The target is a bacterial polymerase beta nucleotidyltransferase domain-containing protein.

Target sequence: MQIIADTLRPYAKKITTIGLFGSRATGTYRENSDIDLVLYGTLDENDVDHLHTLFEESSLPVKVDVMAYHLIDYPPLKAHVTAVMRPLFSKGNDFDPL

Starting minibinder sequence: MPNYNKMTVKEYLELIKDFGKQFGEDAKDFVKEAEKRARRLMEENGPNEEVPADTIDDLFKGIRRFLRRRRRRRRLQ

Computed backbone of the complex, before any changes:
Amino acid sequence: MQIIADTLRPYAKKITTIGLFGSRATGTYRENSDIDLVLYGTLDENDVDHLHTLFEESSLPVKVDVMAYHLIDYPPLKAHVTAVMRPLFSKGNDFDPL
Amino acid sequence: MPNYNKMTVKEYLELIKDFGKQFGEDAKDFVKEAEKRARRLMEENGPNEEVPADTIDDLFKGIRRFLRRRRRRRRLQ
Repeated sequence: MQIIADTLRPYAKKITTIGLFGSRATGTYRENSDIDLVLYGTLDENDVDHLHTLFEESSLPVKVDVMAYHLIDYPPLKAHVTAVMRPLFSKGNDFDPL
Repeated sequence: MPNYNKMTVKEYLELIKDFGKQFGEDAKDFVKEAEKRARRLMEENGPNEEVPADTIDDLFKGIRRFLRRRRRRRRLQ
């Protein structure tokens, strides 16, 4: 969790919630499964592309997928993410600041 | 279908068909492969059984990858 937070830190002002989704949120994951993150806030597509690079350069032993919630423009995907996501960090409640 | 993390095999196939209608030719290969998986589930489990959660995860992972590639192509044009 700390490596994920450190990697996201350059974008902290543009992130309001960091969520987990995919197999790790639904309980179907294996030890080497990707970590699928959904980021709420104001990130643009260049920010998302840069975050993919930062995670590739990180010391995490698994792949990290990143998407920005407000950029999801296909309603069934947005509804799926909303239904399965689990918040890891949020500003202002029960979490360390980013 | 209010909860896209639980669906029957019938609903899974309908979602794939609706996705293909919306994205047309660009999505045809993804739709073809997803429909193969849906037909296998229909034969093995039947239309009213729930789709395994990992199959739903795989579907939406594929949808997400398709949409990201499509958005990147449009941005670079």

All structures and effects on binding described here are computed, and none has been measured in an experiment.

The first variant changes Ile63 to Trp in the binder's third helix, and is predicted to be deleterious. Isoleucine rests against the target's Tyr74 and Leu77, whereas tryptophan keeps Tyr74 but trades Leu77 for Pro76. The patch is hydrophobic, so the likely difficulty is the fit of a broad, rigid ring. The starting design remains the incumbent, the best design so far and the basis for the next variant.

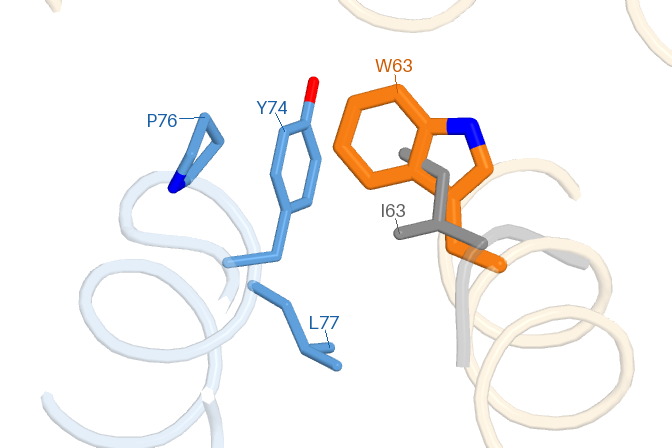
Ile63 to Trp beside Tyr74, Pro76 and Leu77, with the old side chain in gray, the new one in orange and target residues in blue. Only one of the repeated predictions is pictured each time, with dashes for its possible hydrogen bonds; the discussion ignores those that don't recur across predictions.

Changing Phe23 to Tyr, Asp57 to Ser and Arg64 to Tyr together is predicted to be beneficial. In the first helix, Tyr23 preserves the contact with the target's Tyr74. In the third, Ser57 gives up hydrogen bonds to the target's Thr26 and Thr28 and settles against Gly22. Tyr64 loses arginine's contact with target Phe21 and its salt bridge to Asp65, but still meets Met67 and Leu77, and now both touches Val66 and hydrogen bonds to its backbone.

Tyrosine plausibly suits this spot because it can cover a nonpolar surface while satisfying a backbone polar group. Nearby, the binder's Arg65 takes over the bridge to the target's Asp65, and the binder's Lys61 gains one to Asp36. No single replacement can be credited, and all three pass into the new incumbent.

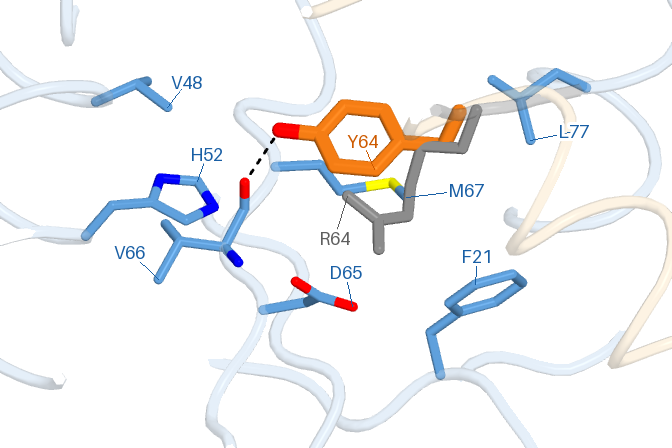
Arg64 to Tyr, with target residues including Phe21, Asp65, Val66, Met67 and Leu77.

A variant combining Gln22 to Trp, Asn45 to Ile and Ser57 to Thr is predicted to be deleterious. Trp22, in the first helix, adds the target's Pro75 to an existing contact with Tyr74. Position 45, in the second helix, has no lasting contact with the target in either form, and Thr57 meets target Gly22 just as serine does. The binder's Tyr64 loses touch with the target's Leu77, which may contribute, but the cause cannot be traced to one replacement. None is kept.

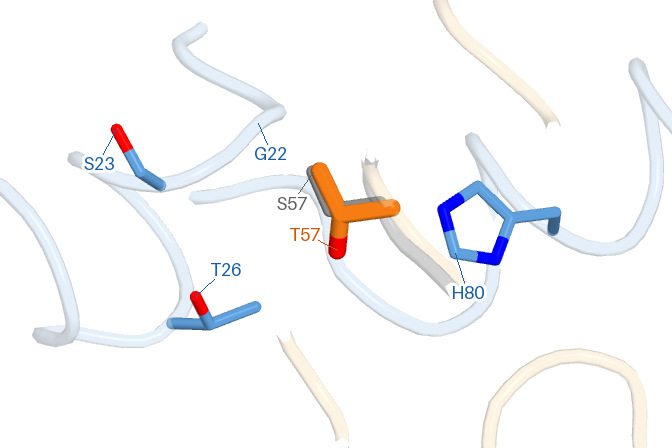
Ser57 to Thr, near the target's Gly22, Ser23, Thr26 and His80.

On its own, Ile63 to Val is predicted to be neutral. The incumbent's isoleucine now contacts only the target's Tyr74, while valine reaches both Tyr74 and Leu77. Taken with the tryptophan result, this suggests that a compact, branched hydrophobic side chain is enough here. The incumbent retains isoleucine.

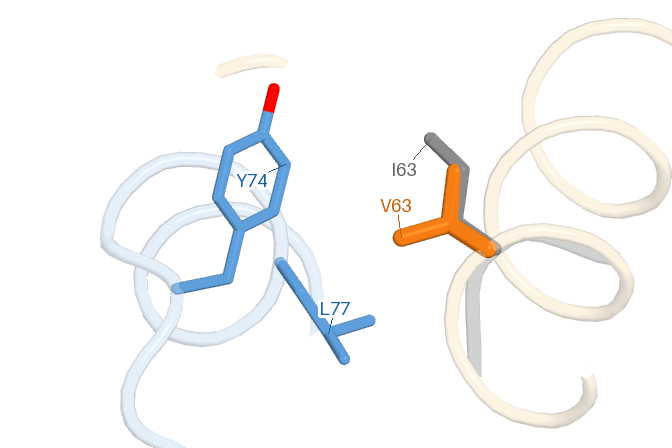
Ile63 to Val, alongside the target's Tyr74 and Leu77.

Next come Tyr23 to Ile, Arg65 to Thr and Arg71 to Gln, a set predicted to be deleterious. Ile23 no longer holds the target's Tyr74. In the third helix, Thr65 gives up salt bridges to the target's Asp34 and Asp65, and Gln71 only brushes Glu45 and Asp73, which arginine had bridged. The binder's Ser57 also leaves target Gly22. Aromatic contact and charge pairing disappear together, so either could matter, and the incumbent stands.

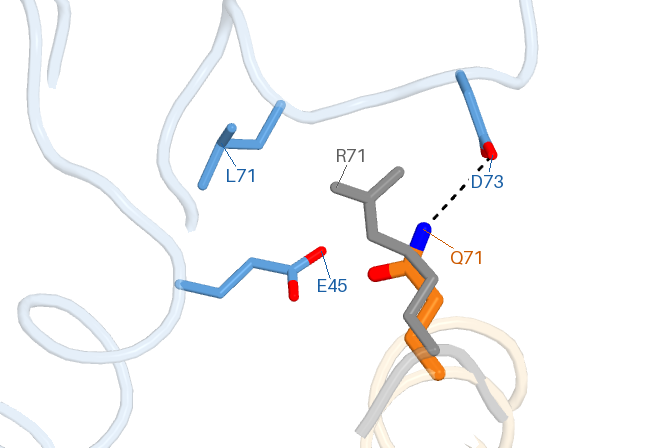
Arg71 to Gln, with the target's Glu45, Leu71 and Asp73.

Reversing a charge with Arg71 to Glu is predicted to be neutral. The salt bridges to the target's Glu45 and Asp73 vanish, and a negative charge now lies close to Glu45. The contacts do not explain this tolerance, although exposed salt bridges often contribute little because water competes for the charges. The result suggests that the previous variant suffered mainly from its other replacements. Arg71 stays in the incumbent.

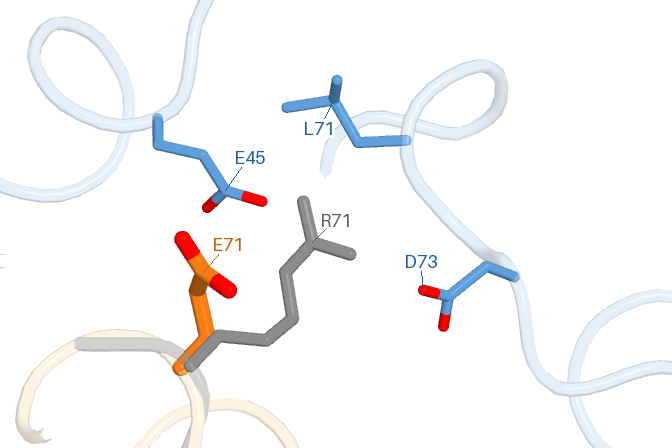
Arg71 to Glu, near Glu45, Leu71 and Asp73 of the target.

In the binder's N-terminal loop, Asn5 to Ala is predicted to be beneficial. Asparagine leans on the target's Val84, whereas alanine only grazes His80, Ala83 and Val84. The new contacts appear two residues away, where the binder's Asn3 forms a backbone-to-backbone hydrogen bond with His80 and lies against Ala83. A smaller side chain may let the loop settle more snugly along this target helix. This variant becomes the incumbent.

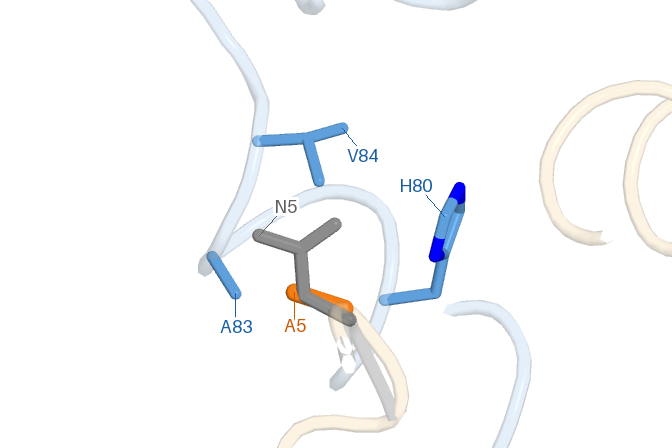
Asn5 to Ala, beside the target's His80, Ala83 and Val84.

The combination of Phe19 to Leu, Tyr23 to Leu and Arg75 to Tyr is predicted to be strongly deleterious. Both leucines, in the first helix, still touch the target's Tyr74, though without aromatic rings. Tyr75, late in the third helix, keeps a hydrogen bond to target Asn46 but loses the contact with Glu45 and the salt bridge to Asp49. Elsewhere, the binder's Asn3 releases His80 and Ala83, and its Leu15 leaves Pro76. A new hydrogen bond from binder Gln22 to Tyr74 apparently cannot offset such scattered losses, and the variant is dropped.

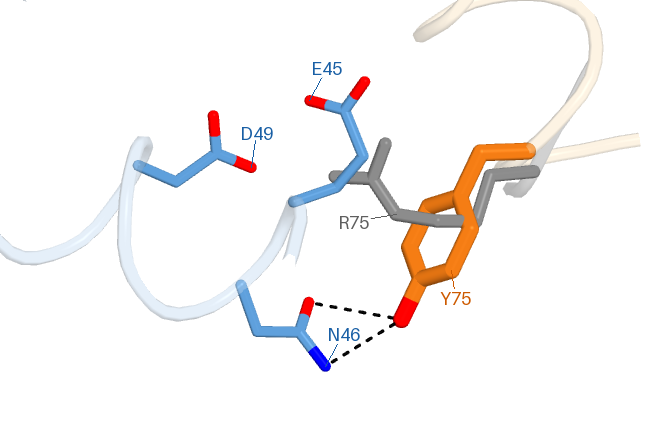
Arg75 to Tyr, with the target's Glu45, Asn46 and Asp49.

A strongly deleterious effect is also predicted for Tyr64 to Asn, Leu67 to Ile and Arg71 to Phe, all in the third helix. The short Asn64 still meets the target's Met67 and Leu77 but loses Val66, including the backbone hydrogen bond. Ile67 keeps leucine's contact with target Tyr74. Phe71 rests on Glu45 without salt bridges, and the binder's Arg75 slips off that residue. Since position 71 tolerates glutamate, the loss of Tyr64 is a reasonable suspect, though it is not tested alone. The incumbent is unchanged.

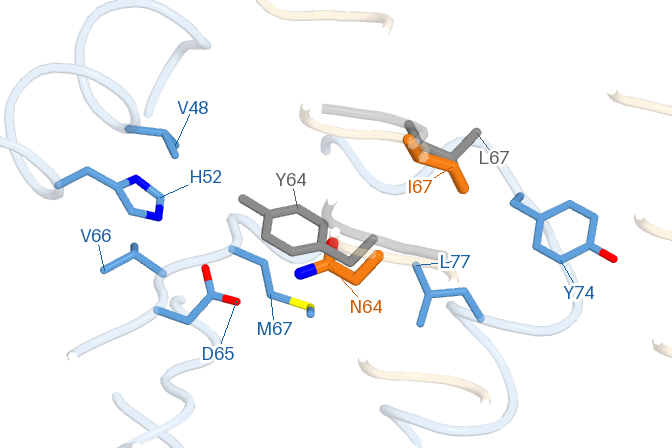
Tyr64 to Asn and Leu67 to Ile, among target residues including Val66, Met67, Tyr74 and Leu77.

Gln22 to Trp returns with Asn45 to Tyr and Ser57 to Ile, and the variant is predicted to be deleterious. Trp22 again spans the target's Tyr74 and Pro75, while Tyr45 finds no stable partner on the target. Ile57 reaches target Thr26 as well as Gly22, and the binder's Lys61 picks up Phe21. These extra contacts do not account for the result. Both variants carrying Trp22 also alter positions 45 and 57, so the responsible change remains unknown, and none is adopted.

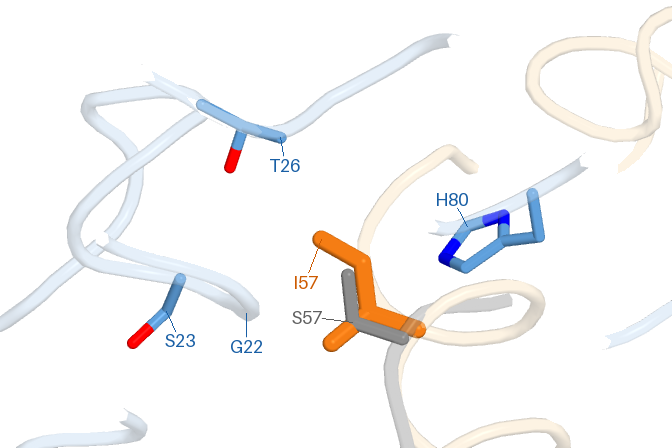
Ser57 to Ile, near Gly22, Ser23, Thr26 and His80 of the target.

Along the third helix, Arg68 to Ala, Arg72 to Gln and Arg75 to Lys are together predicted to be strongly deleterious. All three arginines form salt bridges with the target's Asp49, and none of the replacements does. Ala68 also loses target His52, Gln72 only skims the surface, and Lys75 retains just the hydrogen bond to Asn46 despite its positive charge. The binder's Tyr64 loses its packing against Val66 too. Arginine's reach and broad charged tip seem well matched to this acidic site, and the incumbent keeps all three.

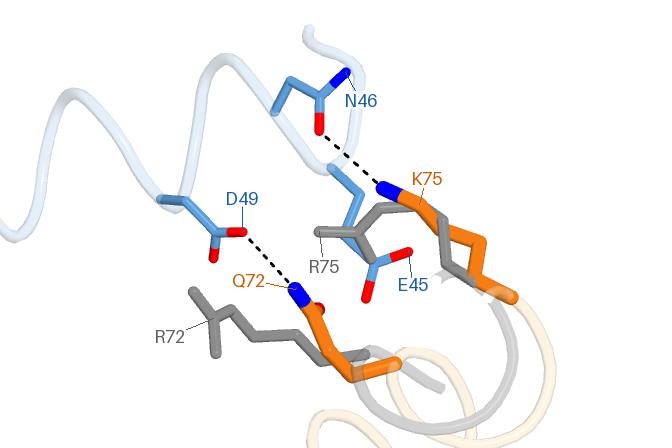
Arg75 to Lys and Arg72 to Gln, with the target's Glu45, Asn46 and Asp49.

With Phe19 to Ile, Arg68 to Asn and Arg72 to Asn, the prediction is again strongly deleterious. Ile19 maintains contact with the target's Tyr74. The asparagines, short and uncharged, lose their salt bridges to target Asp49, and Asn68 makes only glancing contact with His52. This supports a role for charge pairing at Asp49, although removing the Phe19 ring may share the cost. The variant is set aside.

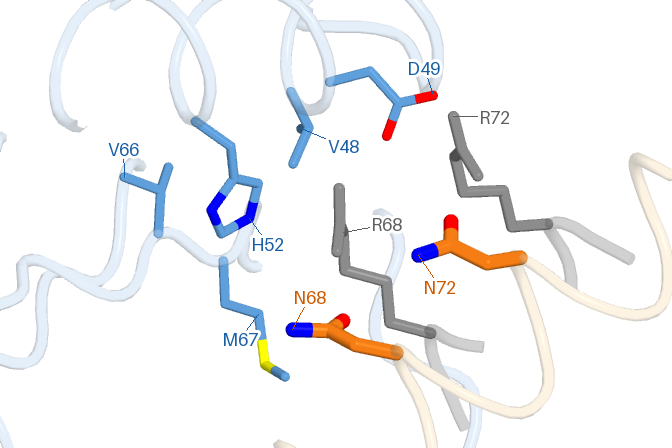
Arg68 to Asn and Arg72 to Asn, near target residues including Asp49, His52, Val66 and Met67.

The single replacement Leu67 to Gln is predicted to be strongly deleterious. Leucine lies against the ring of the target's Tyr74, whereas glutamine abandons it and hydrogen bonds to Asp73. The binder's Lys61 gains a contact with Phe21, but its Asn3 loses the backbone bond to His80. Because only one residue changes, this is good evidence that position 67 needs nonpolar contact with Tyr74, for which a hydrogen bond appears a poor substitute. Leucine is retained.

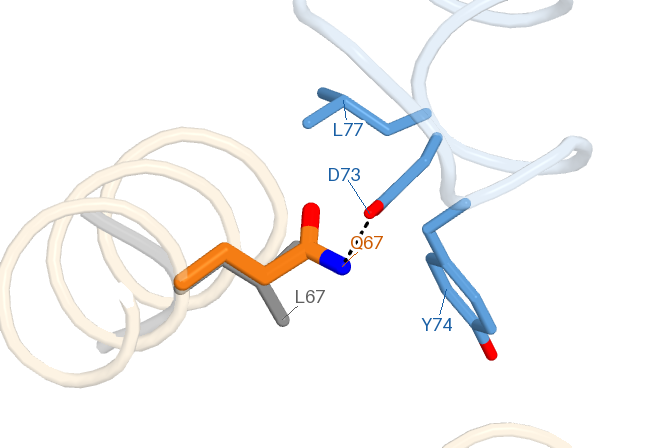
Leu67 to Gln, beside the target's Asp73, Tyr74 and Leu77.

Leu15 to Ser, Lys61 to Thr and Arg71 to Tyr make a variant predicted to be strongly deleterious. Ser15, in the first helix, loses the hydrophobic contact with the target's Pro76. Thr61 gives up salt bridges to target Asp34 and Asp36, although the binder's Arg65 picks up Asp36. Tyr71 leans on Glu45 without pairing charges. The binder's Asn3 and Ser57 also lose their contacts. Shortening positions 15 and 61 may loosen separate parts of the interface, but their effects cannot be separated. The incumbent holds.

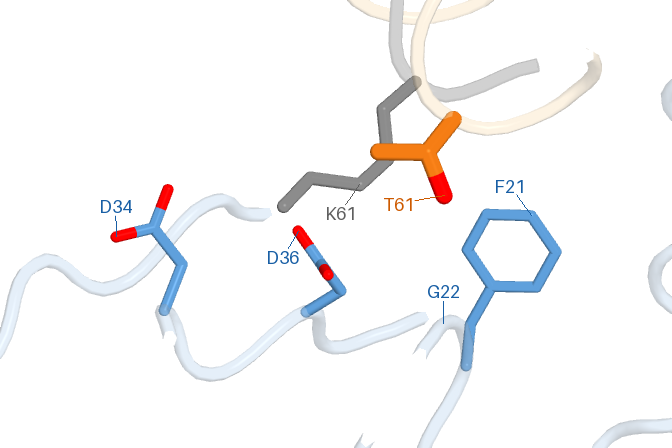
Lys61 to Thr, with the target's Phe21, Gly22, Asp34 and Asp36.

In the second helix, Glu25 to Pro is predicted to be neutral. Neither residue makes a sustained contact with the target. Proline often disrupts helices, but it is probably tolerated here because the position lies near the helix's beginning. The incumbent keeps glutamate.

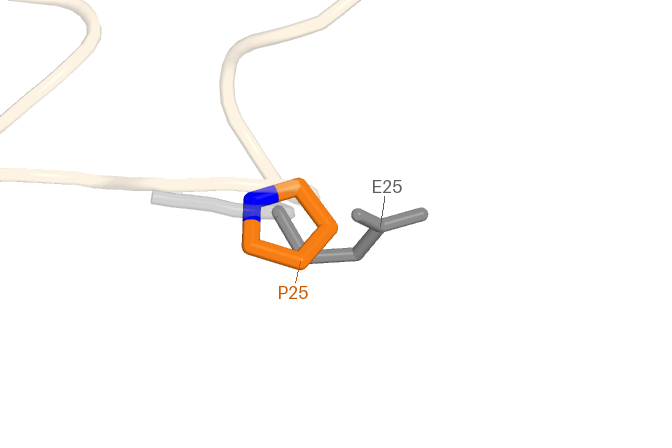
Glu25 to Pro, with no target residue close enough to be drawn.

Changing Arg68 to Val, Arg71 to Gln and Arg75 to Ala is predicted to be strongly deleterious. Val68 and Ala75 lose their salt bridges to the target's Asp49, along with firm contact to His52 and the hydrogen bond to Asn46, respectively. Gln71 rests against target Glu45, and the binder's Ser57 leaves Gly22. Given the tolerance seen at position 71, the losses around Asp49 are the likelier explanation. These replacements are not carried forward.

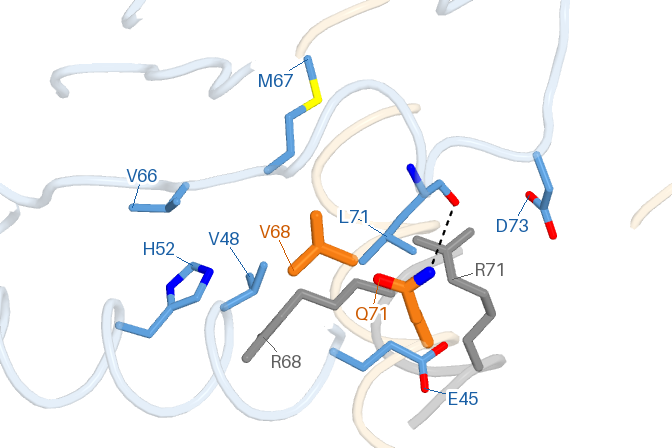
Arg71 to Gln and Arg68 to Val, among target residues including Glu45, His52, Val66 and Asp73.

The best design overall carries Asn5 to Ala, Phe23 to Tyr, Asp57 to Ser and Arg64 to Tyr. It is predicted to bind far better than the starting design, and its interface is modelled with confidence.

Final sequence: MPNYAKMTVKEYLELIKDFGKQYGEDAKDFVKEAEKRARRLMEENGPNEEVPADTISDLFKGIYRFLRRRRRRRRLQ

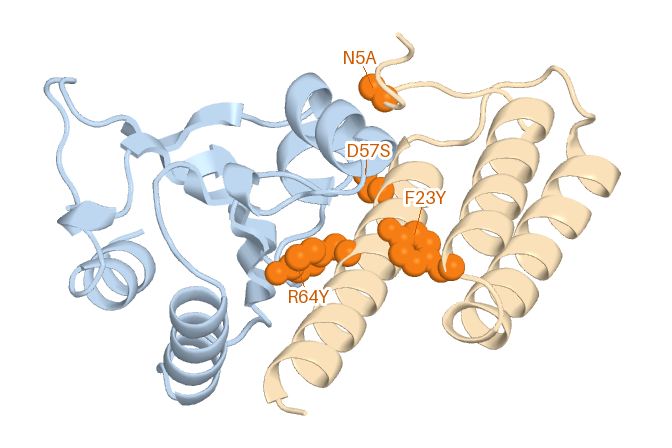
The whole final complex, with the target in pale blue, the binder in pale orange and side chains that differ from the start as orange spheres.

The predictions favor a binder that covers the target's Tyr74, Pro76 and Leu77 with well-fitted hydrophobic side chains. The clearest needs are a nonpolar residue such as leucine at binder position 67 and a compact one, isoleucine or valine, at 63. Leu15, Phe19, Tyr23 and Phe60 complete that cover, though their individual contributions are untested. Tyrosine at 64 appears well suited to the target's Met67 and the backbone of Val66. A small residue at binder position 5 is favored, apparently letting Asn3 join Tyr4 against the target's His80.

Around this core, the predictions favor long, positive side chains: arginines at binder positions 68, 72 and 75 for the target's Asp49, and Lys61 and Arg65 for its Asp34, Asp36 and Asp65. That evidence comes from combined replacements, and Arg71 shows that a salt bridge can be dispensable. The changes to avoid are glutamine at 67, tryptophan at 63, stripping the arginines from around Asp49, and adding bulk at 22, 45 and 57 together.